# Fitting a nanobody to an acidic face of a GreA/GreB domain

How does a protein grip a surface where carboxylates sit beside greasy side chains? Charged groups are costly to pull out of water unless they find partners, while hydrophobic ones favor close-fitting cover. This site, on a Mycobacteriaceae protein containing a transcription elongation factor GreA/GreB C-terminal domain, posed both problems.

Target sequence: MSSTNTIDARDELILEGQAVPGAWVTVSFNGDPDDTDVFHLVLPADAKALGDTCSVECPLGKALVAAHIGETRRYVTESGRSMAITVLAVDRVNPKETAGR

Starting nanobody: QVQLVESGGGMVQPGGSLRLSCAASGFDIGVRYMSWVRRAPGKGPEWVSVIVPFSGVTSYADSVEGRFTISRDNAKNTLYLQMNSLKPEDTALYYCARSTGGDPFKFNYWGQGTQVTVSS

Co-folded model of the target and the binder:
């Protein structure tokens, strides 16, 4: 019964290194390997009003959606600055939770 | 390069108000956890407030809740702390700080701070 579930297809895209909604995406900024962060990319309907989720409709989220590991994307901030972001990792679970505390 | 510059400190009587500013450059303030941290004379750092990336939800230390308000203006890439009903125990060097790795309490950048002195 579970073999026809579309959730499996999304997990497969993440395992192949594609930043799709539901993934935690690790990026570096402006080519600086020491300036990194992790974003939970989500559809707008899944964005929590009180959370830190990155909607695919915000400028950063639009730039990340469908990007592959190694890809560099650009977006313009609300202050008008162009930012380069490079995808370093795409995970099914929050990598902070799996980093071995 | 990432830079944070605090301003707006000064001397004020108890009950007074001040607004601190933190001008950020080299990164997008709207997508990072940003905090105010203070260091009173002879004491270690004390977290004051945080603003959550994207949503902009705020949280405060018990000692300042109801008196201080953190905010940001993403168009100016600037963080603020409105401080009302100031008390002598609020005297400190105030820093704005940026967090890393999605951990709001793991700070990787801060400025040189701005001094707030509340004296009777």
């Amino acid at each position: 019964m579970s073999s026809t579930n579309t959730i499996d297809a999304r997990d497969e895209l993440i395992l192949e290194g594609q930043a799709v909604p539901g993934a935690w995406v690790t990026v570096s900024f402006n080519g600086d390997p020491d300036d990194t962060d992790v974003f939970h990319l989500v559809l707008p309907a899944d964005a929590k009003a009180l959370g830190d989720t990155c909607s695919v409709e915000c400028p950063l989220g639009k730039a990340l959606v469908a990007a592959h590991i190694g890809e560099t994307r650009r977006y313009v901030t609300e202050s008008g600055r162009s930012m380069a972001i490079t995808v370093l990792a795409v995970d099914r679970v929050n990598p902070k939770e799996t980093a071995g505390r | 390069q990432v830079q944070l510059v605090e301003s707006g400190g000064g001397m004020v009587q108890p009950g007074g108000s001040l607004r601190l500013s933190c001008a950020a450059s080299g990164f997008d303030i709207g997508v990072r956890y940003m905090s105010w941290v203070r260091r009173a004379p002879g004491k270690g750092p004390e977290w004051v407030s945080v603003i959550v990336p994207f949503s902009g939800v705020t949280s405060y230390a018990d000692s300042v809740e109801g008196r201080f308000t953190i905010s940001r203006d993403n168009a100016k890439n600037t963080l603020y702390l409105q401080m009302n009903s100031l008390k002598p125990e609020d005297t400190a060097l105030y820093y704005c700080a940026r967090s890393t790795g999605g951990d709001p309490f793991k700070f990787n950048y801060w400025g040189q701070g701005t001094q707030v002195t509340v004296s009777s």

All structures and binding effects described here were computed, and none were measured. Numbering is sequential along each chain rather than by an antibody scheme. Each mutant was built from, and compared with, the best design so far, called the reference.

## CDR3 and the rim

The first mutant combined T100A and D103R. Binder Thr100 had grazed target Asp37, while binder Asp103 had no lasting partner. Predicted binding resembled that of the reference, which stayed. The alanine made no steady contact and the arginine only brushed target Lys96, so probably little was at stake.

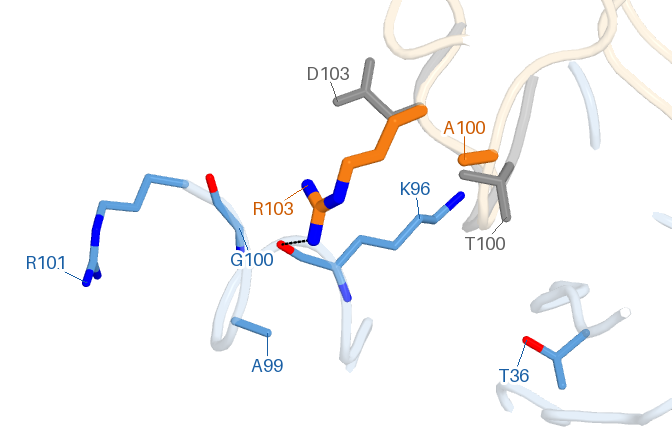
T100A and D103R near target Thr36 and Lys96, with old side chains gray, new ones orange and target residues blue. The close-ups each come from a single predicted structure, whose polar contacts are dashed; the text follows the consensus of the predictions, so the two can differ.

Next came V57G, T100S and K106E. Binder Val57, in CDR2, had rested on target Leu50, whereas binder Thr100 and Lys106 had little or no contact. The mutant was predicted to engage the target about as strongly as the reference and was not kept. The glycine hardly reached target Leu50, suggesting that this packing was dispensable.

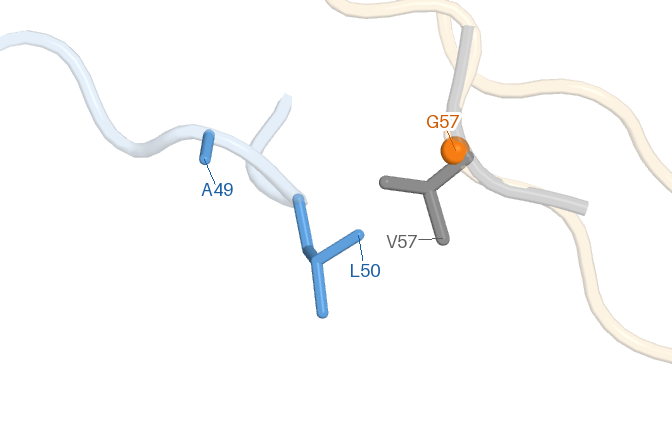
V57G beside target Ala49 and Leu50.

## CDR1 and CDR2 across the target's strands

R32Y, P53S and V57S arrived together. Binder Arg32 had formed salt bridges with target Asp35 and Asp37 and hydrogen-bonded to the target's Thr36 backbone. The proline and valine had lain against target Asp52 and Leu50, respectively. In silico, this looked like a major downgrade, with no reliable placement of the binder. Losing a cation between two carboxylates was a plausible cause, though no swap was isolated.

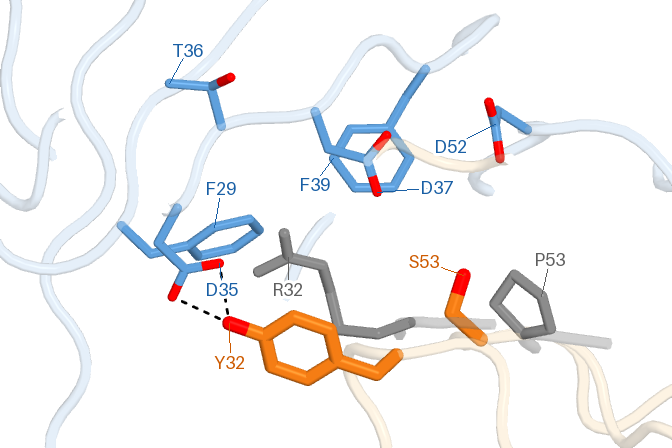
R32Y and P53S with target Asp35, Thr36, Asp37 and Asp52.

Another mutant carried G26L, D28G and F54I. Binder Gly26 had skimmed target Asn30, Arg81 and Met83, and binder Asp28 had met target Tyr75 and Thr77. Binder Phe54 had nestled among target Phe39, Asp52, Thr53, Cys54, Cys58 and Leu60. The trio amounted to a large predicted loss of binding. Its pose was uncertain, but isoleucine may have failed to replace the broad ring, and either other swap could have contributed.

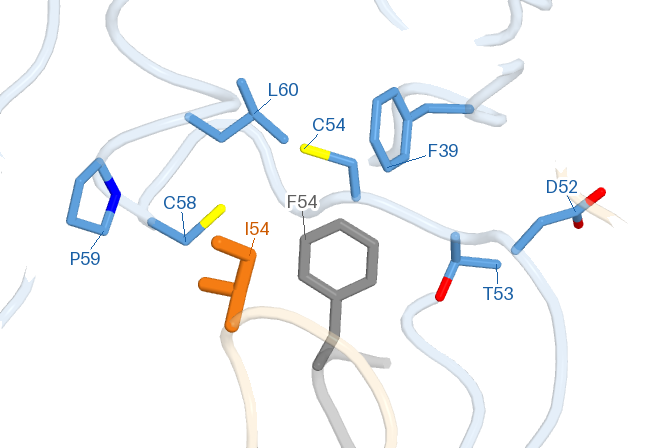
F54I among target Phe39, Cys54, Cys58 and Leu60.

V31G alone removed a binder side chain that had leaned on target Phe39 and Leu60. The modelled mutant badly underperformed the reference, and no dependable pose emerged. Glycine probably left this hydrophobic patch uncovered and may have loosened CDR1.

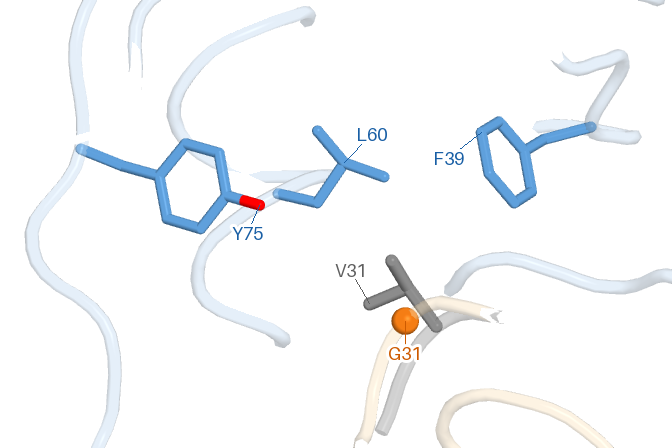
V31G with target Phe39, Leu60 and Tyr75.

D28W replaced the binder aspartate that had hydrogen-bonded to target Tyr75 and sat against both that ring and target Thr77. Predicted binding trailed the reference by a wide margin. The new contacts could not be trusted, but tryptophan lacks a carboxylate's hydrogen-bond acceptors and may have been too bulky.

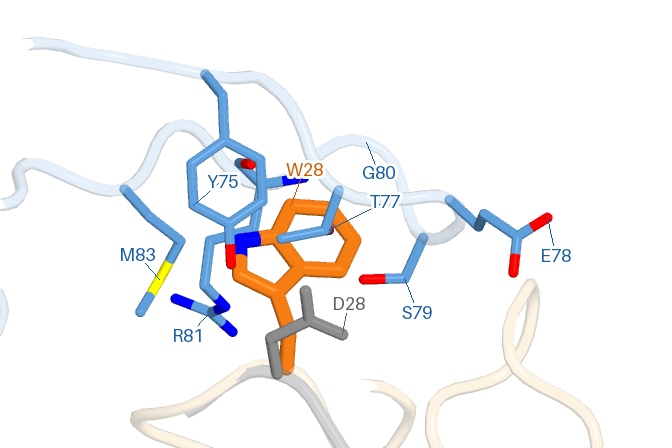
D28W, laid onto the reference pose, near target Tyr75, Thr77 and Glu78.

P53K put a cation where binder Pro53 had touched target Asp52. The mutant was computed to bind about as strongly as the reference, which remained the starting design. The lysine gained a salt bridge to target Asp37 and a hydrogen bond to the target's Val38 backbone. However, binder Val52 and Phe54 slipped off target Asp52, perhaps cancelling the gain.

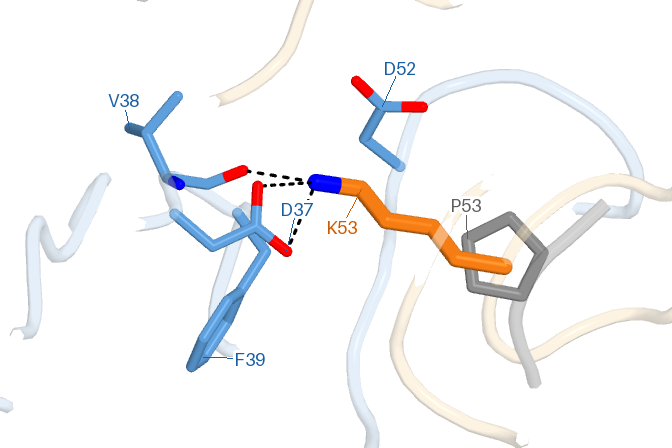
P53K with target Asp37, Val38 and Asp52.

## The aspartate stretch and the hydrophobic patch

G30A was paired with R98K. Binder Gly30 had lacked a steady contact, and binder Arg98 had formed a salt bridge with target Asp35. In silico, the pair looked like an upgrade, and it became the reference. The alanine grazed target Glu78, and the lysine preserved the bridge. Binder Thr100 gained hydrogen bonds to the backbone of target Asp34 and Thr36, and binder Gly101 also bonded to the latter. CDR3 may have settled closer, though neither swap could take sole credit.

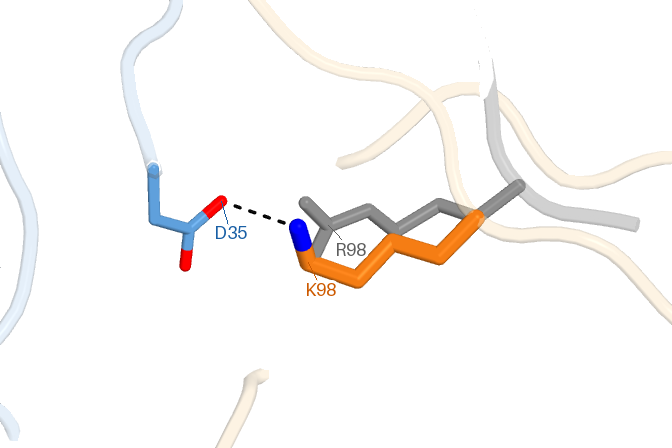
R98K beside target Asp35.

F54M and D103Q changed the binder's ring in the hydrophobic patch and an aspartate that now brushed target Lys96. They added up to a steep downgrade in predicted binding. Methionine still reached target Phe39, Cys54 and Leu60 but lost target Asp52, Thr53 and Cys58, and neighboring packing also fell away. The glutamine found no partner. A flexible chain was probably a poor substitute for a flat ring.

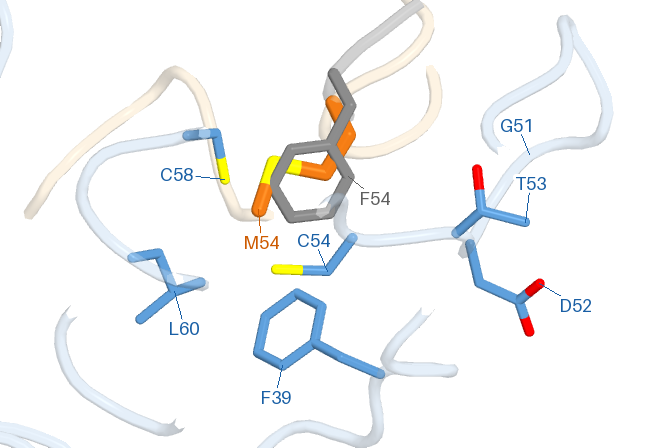
F54M among target Phe39, Asp52, Thr53, Cys54, Cys58 and Leu60.

F27V shrank a binder CDR1 residue that had only skimmed target Met83. The mutant outperformed the reference in the prediction and replaced it. Valine touched that methionine just as lightly, and binder Asn108 lost a hydrogen bond to target Asp35, so the contacts did not explain the gain.

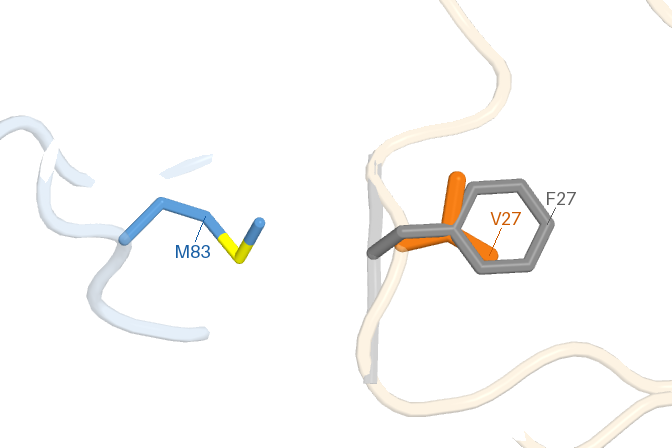
F27V beside target Met83.

G26Y, V57W and T100D followed. The glycine had grazed target Asn30 and Met83, the valine had covered target Leu50, and the threonine had bonded to the backbone of target Asp34 and Thr36. Computed binding fell short of the reference. Both new rings retained their positions' contacts, but the aspartate lost the threonine's bonds, and binder Gly101 let go of target Thr36. Repulsion from the acidic stretch may have outweighed new hydrogen bonds from binder Asn108 and Tyr109.

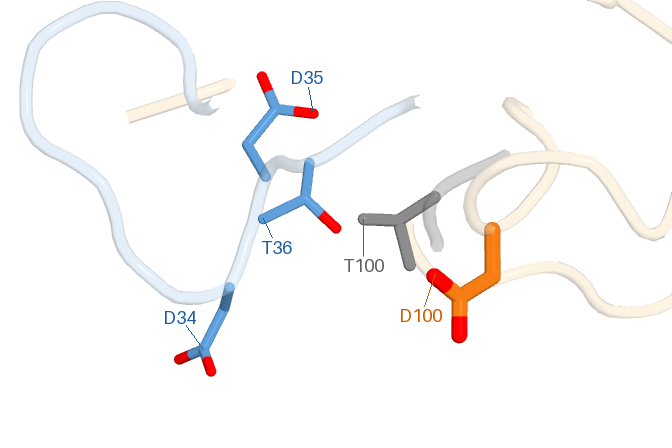
T100D with target Asp34, Asp35 and Thr36.

## Around the target's Leu50 to Asp52 loop

V52T and K98R altered the binder valine lying against target Asp52 and the lysine paired with target Asp35. The mutant was predicted to engage the target less strongly than the reference. Arginine kept the salt bridge, but threonine merely brushed target Gly51, and binder Tyr33 lost its hydrogen bond to target Asp52. A looser hold on this loop seemed likely, although the arginine could have shared the blame.

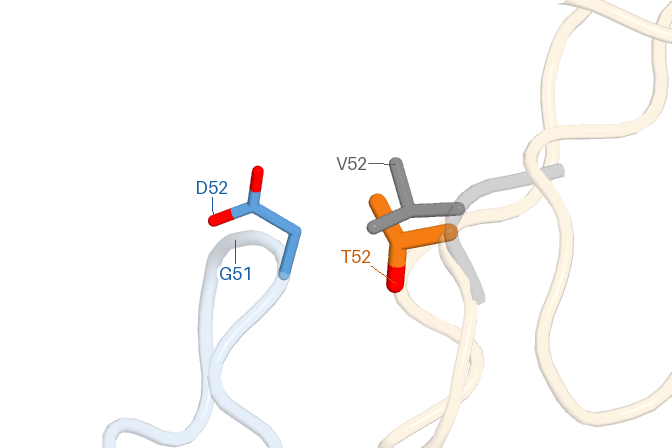
V52T beside target Gly51 and Asp52.

G26Y, V52R and F107Y were tried together. The glycine had lightly touched target Asn30 and Met83, the valine had pressed on target Asp52, and the phenylalanine had no regular partner. In silico, this looked like an improvement, and all three swaps entered the reference. Binder Arg52 formed a salt bridge with target Asp52 and a hydrogen bond to the target's Leu50 backbone. The tyrosines made little or no contact, leaving charge pairing the likeliest, though unproven, explanation.

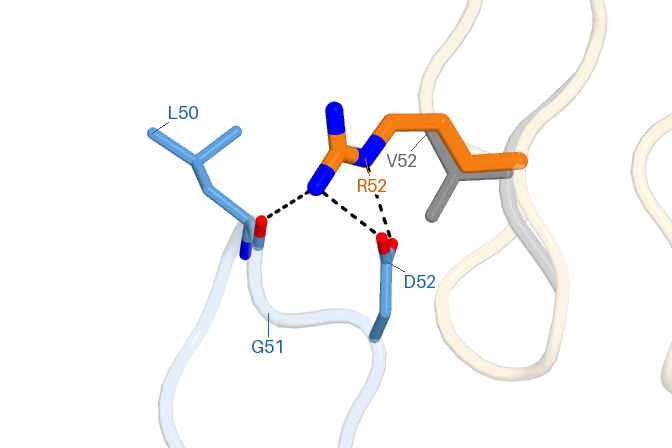
V52R with target Leu50, Gly51 and Asp52.

V31L and S99T each added a carbon, where binder Val31 had met target Leu60 and binder Ser99 had grazed target Asp35. The result was a large downgrade in predicted binding. Leucine reached target Phe39, Leu60 and Tyr75, while threonine stayed marginal. Yet binder Asp28 lost its packing against target Tyr75, and binder Tyr33 lost target Asp52. The added bulk may have displaced its neighbors.

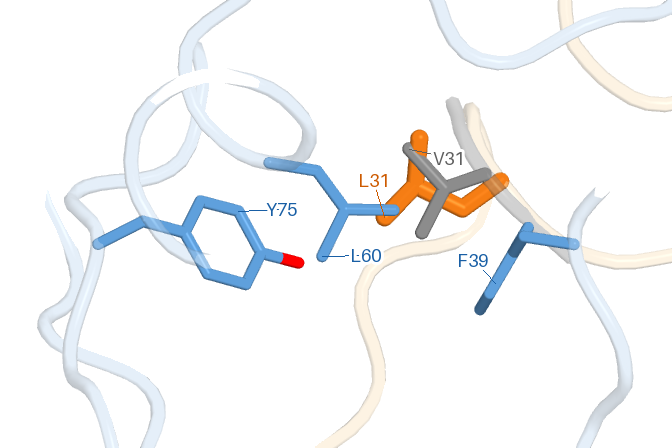
V31L with target Phe39, Leu60 and Tyr75.

Y33R and K98R replaced the binder tyrosine that had lain against and hydrogen-bonded to target Asp52, along with the lysine bridging to target Asp35. The modelled mutant performed like the reference and was not adopted. Each arginine formed a salt bridge with its predecessor's partner, but some CDR3 hydrogen bonds disappeared, suggesting an even trade.

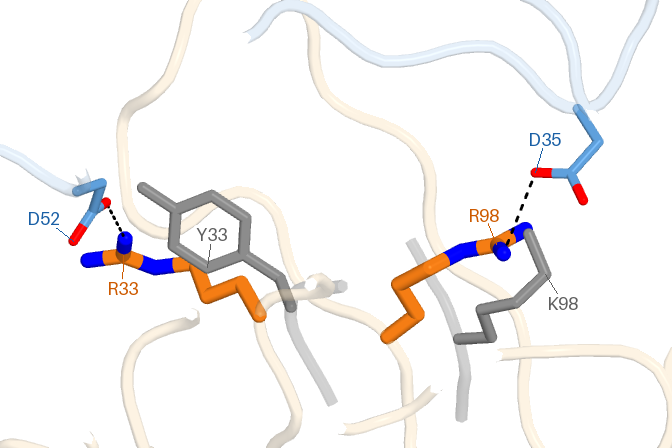
Y33R and K98R with target Asp52 and Asp35.

R52T alone exchanged the binder arginine that had held target Asp52 and the target's Leu50 backbone. Predicted binding trailed that of the reference. Threonine made neither interaction and only grazed target Gly51, while binder Tyr33 lost its packing on target Asp52. Reach and positive charge therefore seemed to matter here.

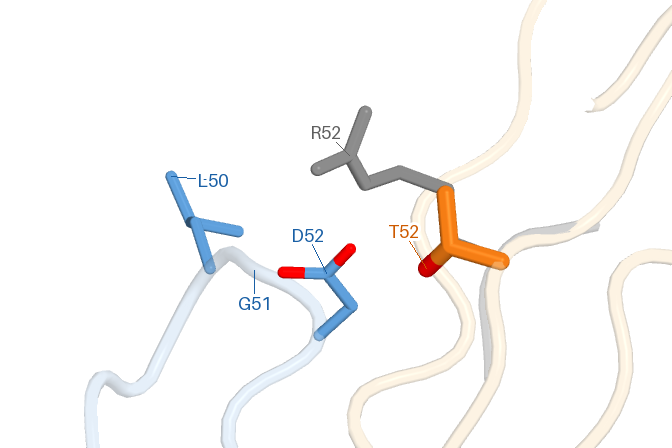
R52T with target Leu50, Gly51 and Asp52.

## The whole interface

The best design carried G26Y, F27V, G30A, V52R, R98K and F107Y. It was predicted to bind far better than the starting nanobody, with a confidently modelled interface.

Final sequence: QVQLVESGGGMVQPGGSLRLSCAASYVDIAVRYMSWVRRAPGKGPEWVSVIRPFSGVTSYADSVEGRFTISRDNAKNTLYLQMNSLKPEDTALYYCAKSTGGDPFKYNYWGQGTQVTVSS

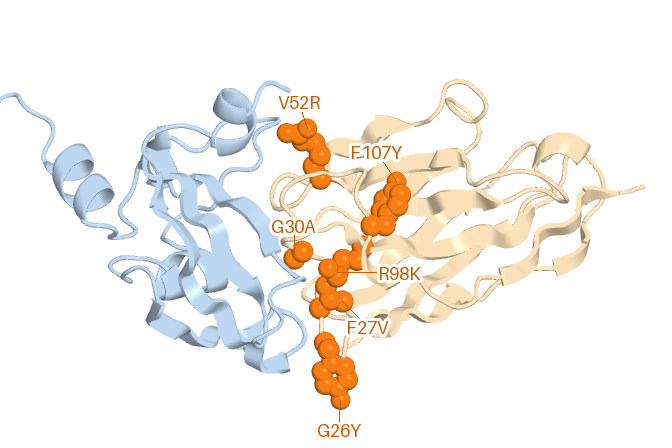
The final complex, with the target pale blue, the binder pale orange and side chains that differ from the start as orange spheres.

The predictions favored cations facing the target's aspartates: binder Arg32 at target Asp35 and Asp37, binder Lys98 at target Asp35, and binder Arg52 at target Asp52. Hydrogen bonds supported these pairs, from binder Asp28 to target Tyr75, binder Tyr33 to target Asp52, and binder Thr100, Gly101 and Gly102 along the acidic stretch.

On the hydrophobic patch, they favored an aromatic ring at binder position 54 and a compact valine at 31. Valine also beat phenylalanine at binder position 27, for unclear reasons. The clearest things to avoid in the binder were glycine at 31 and tryptophan at 28. Combined swaps also cautioned against removing Arg32 or Phe54, enlarging Val31, or placing a carboxylate at position 100.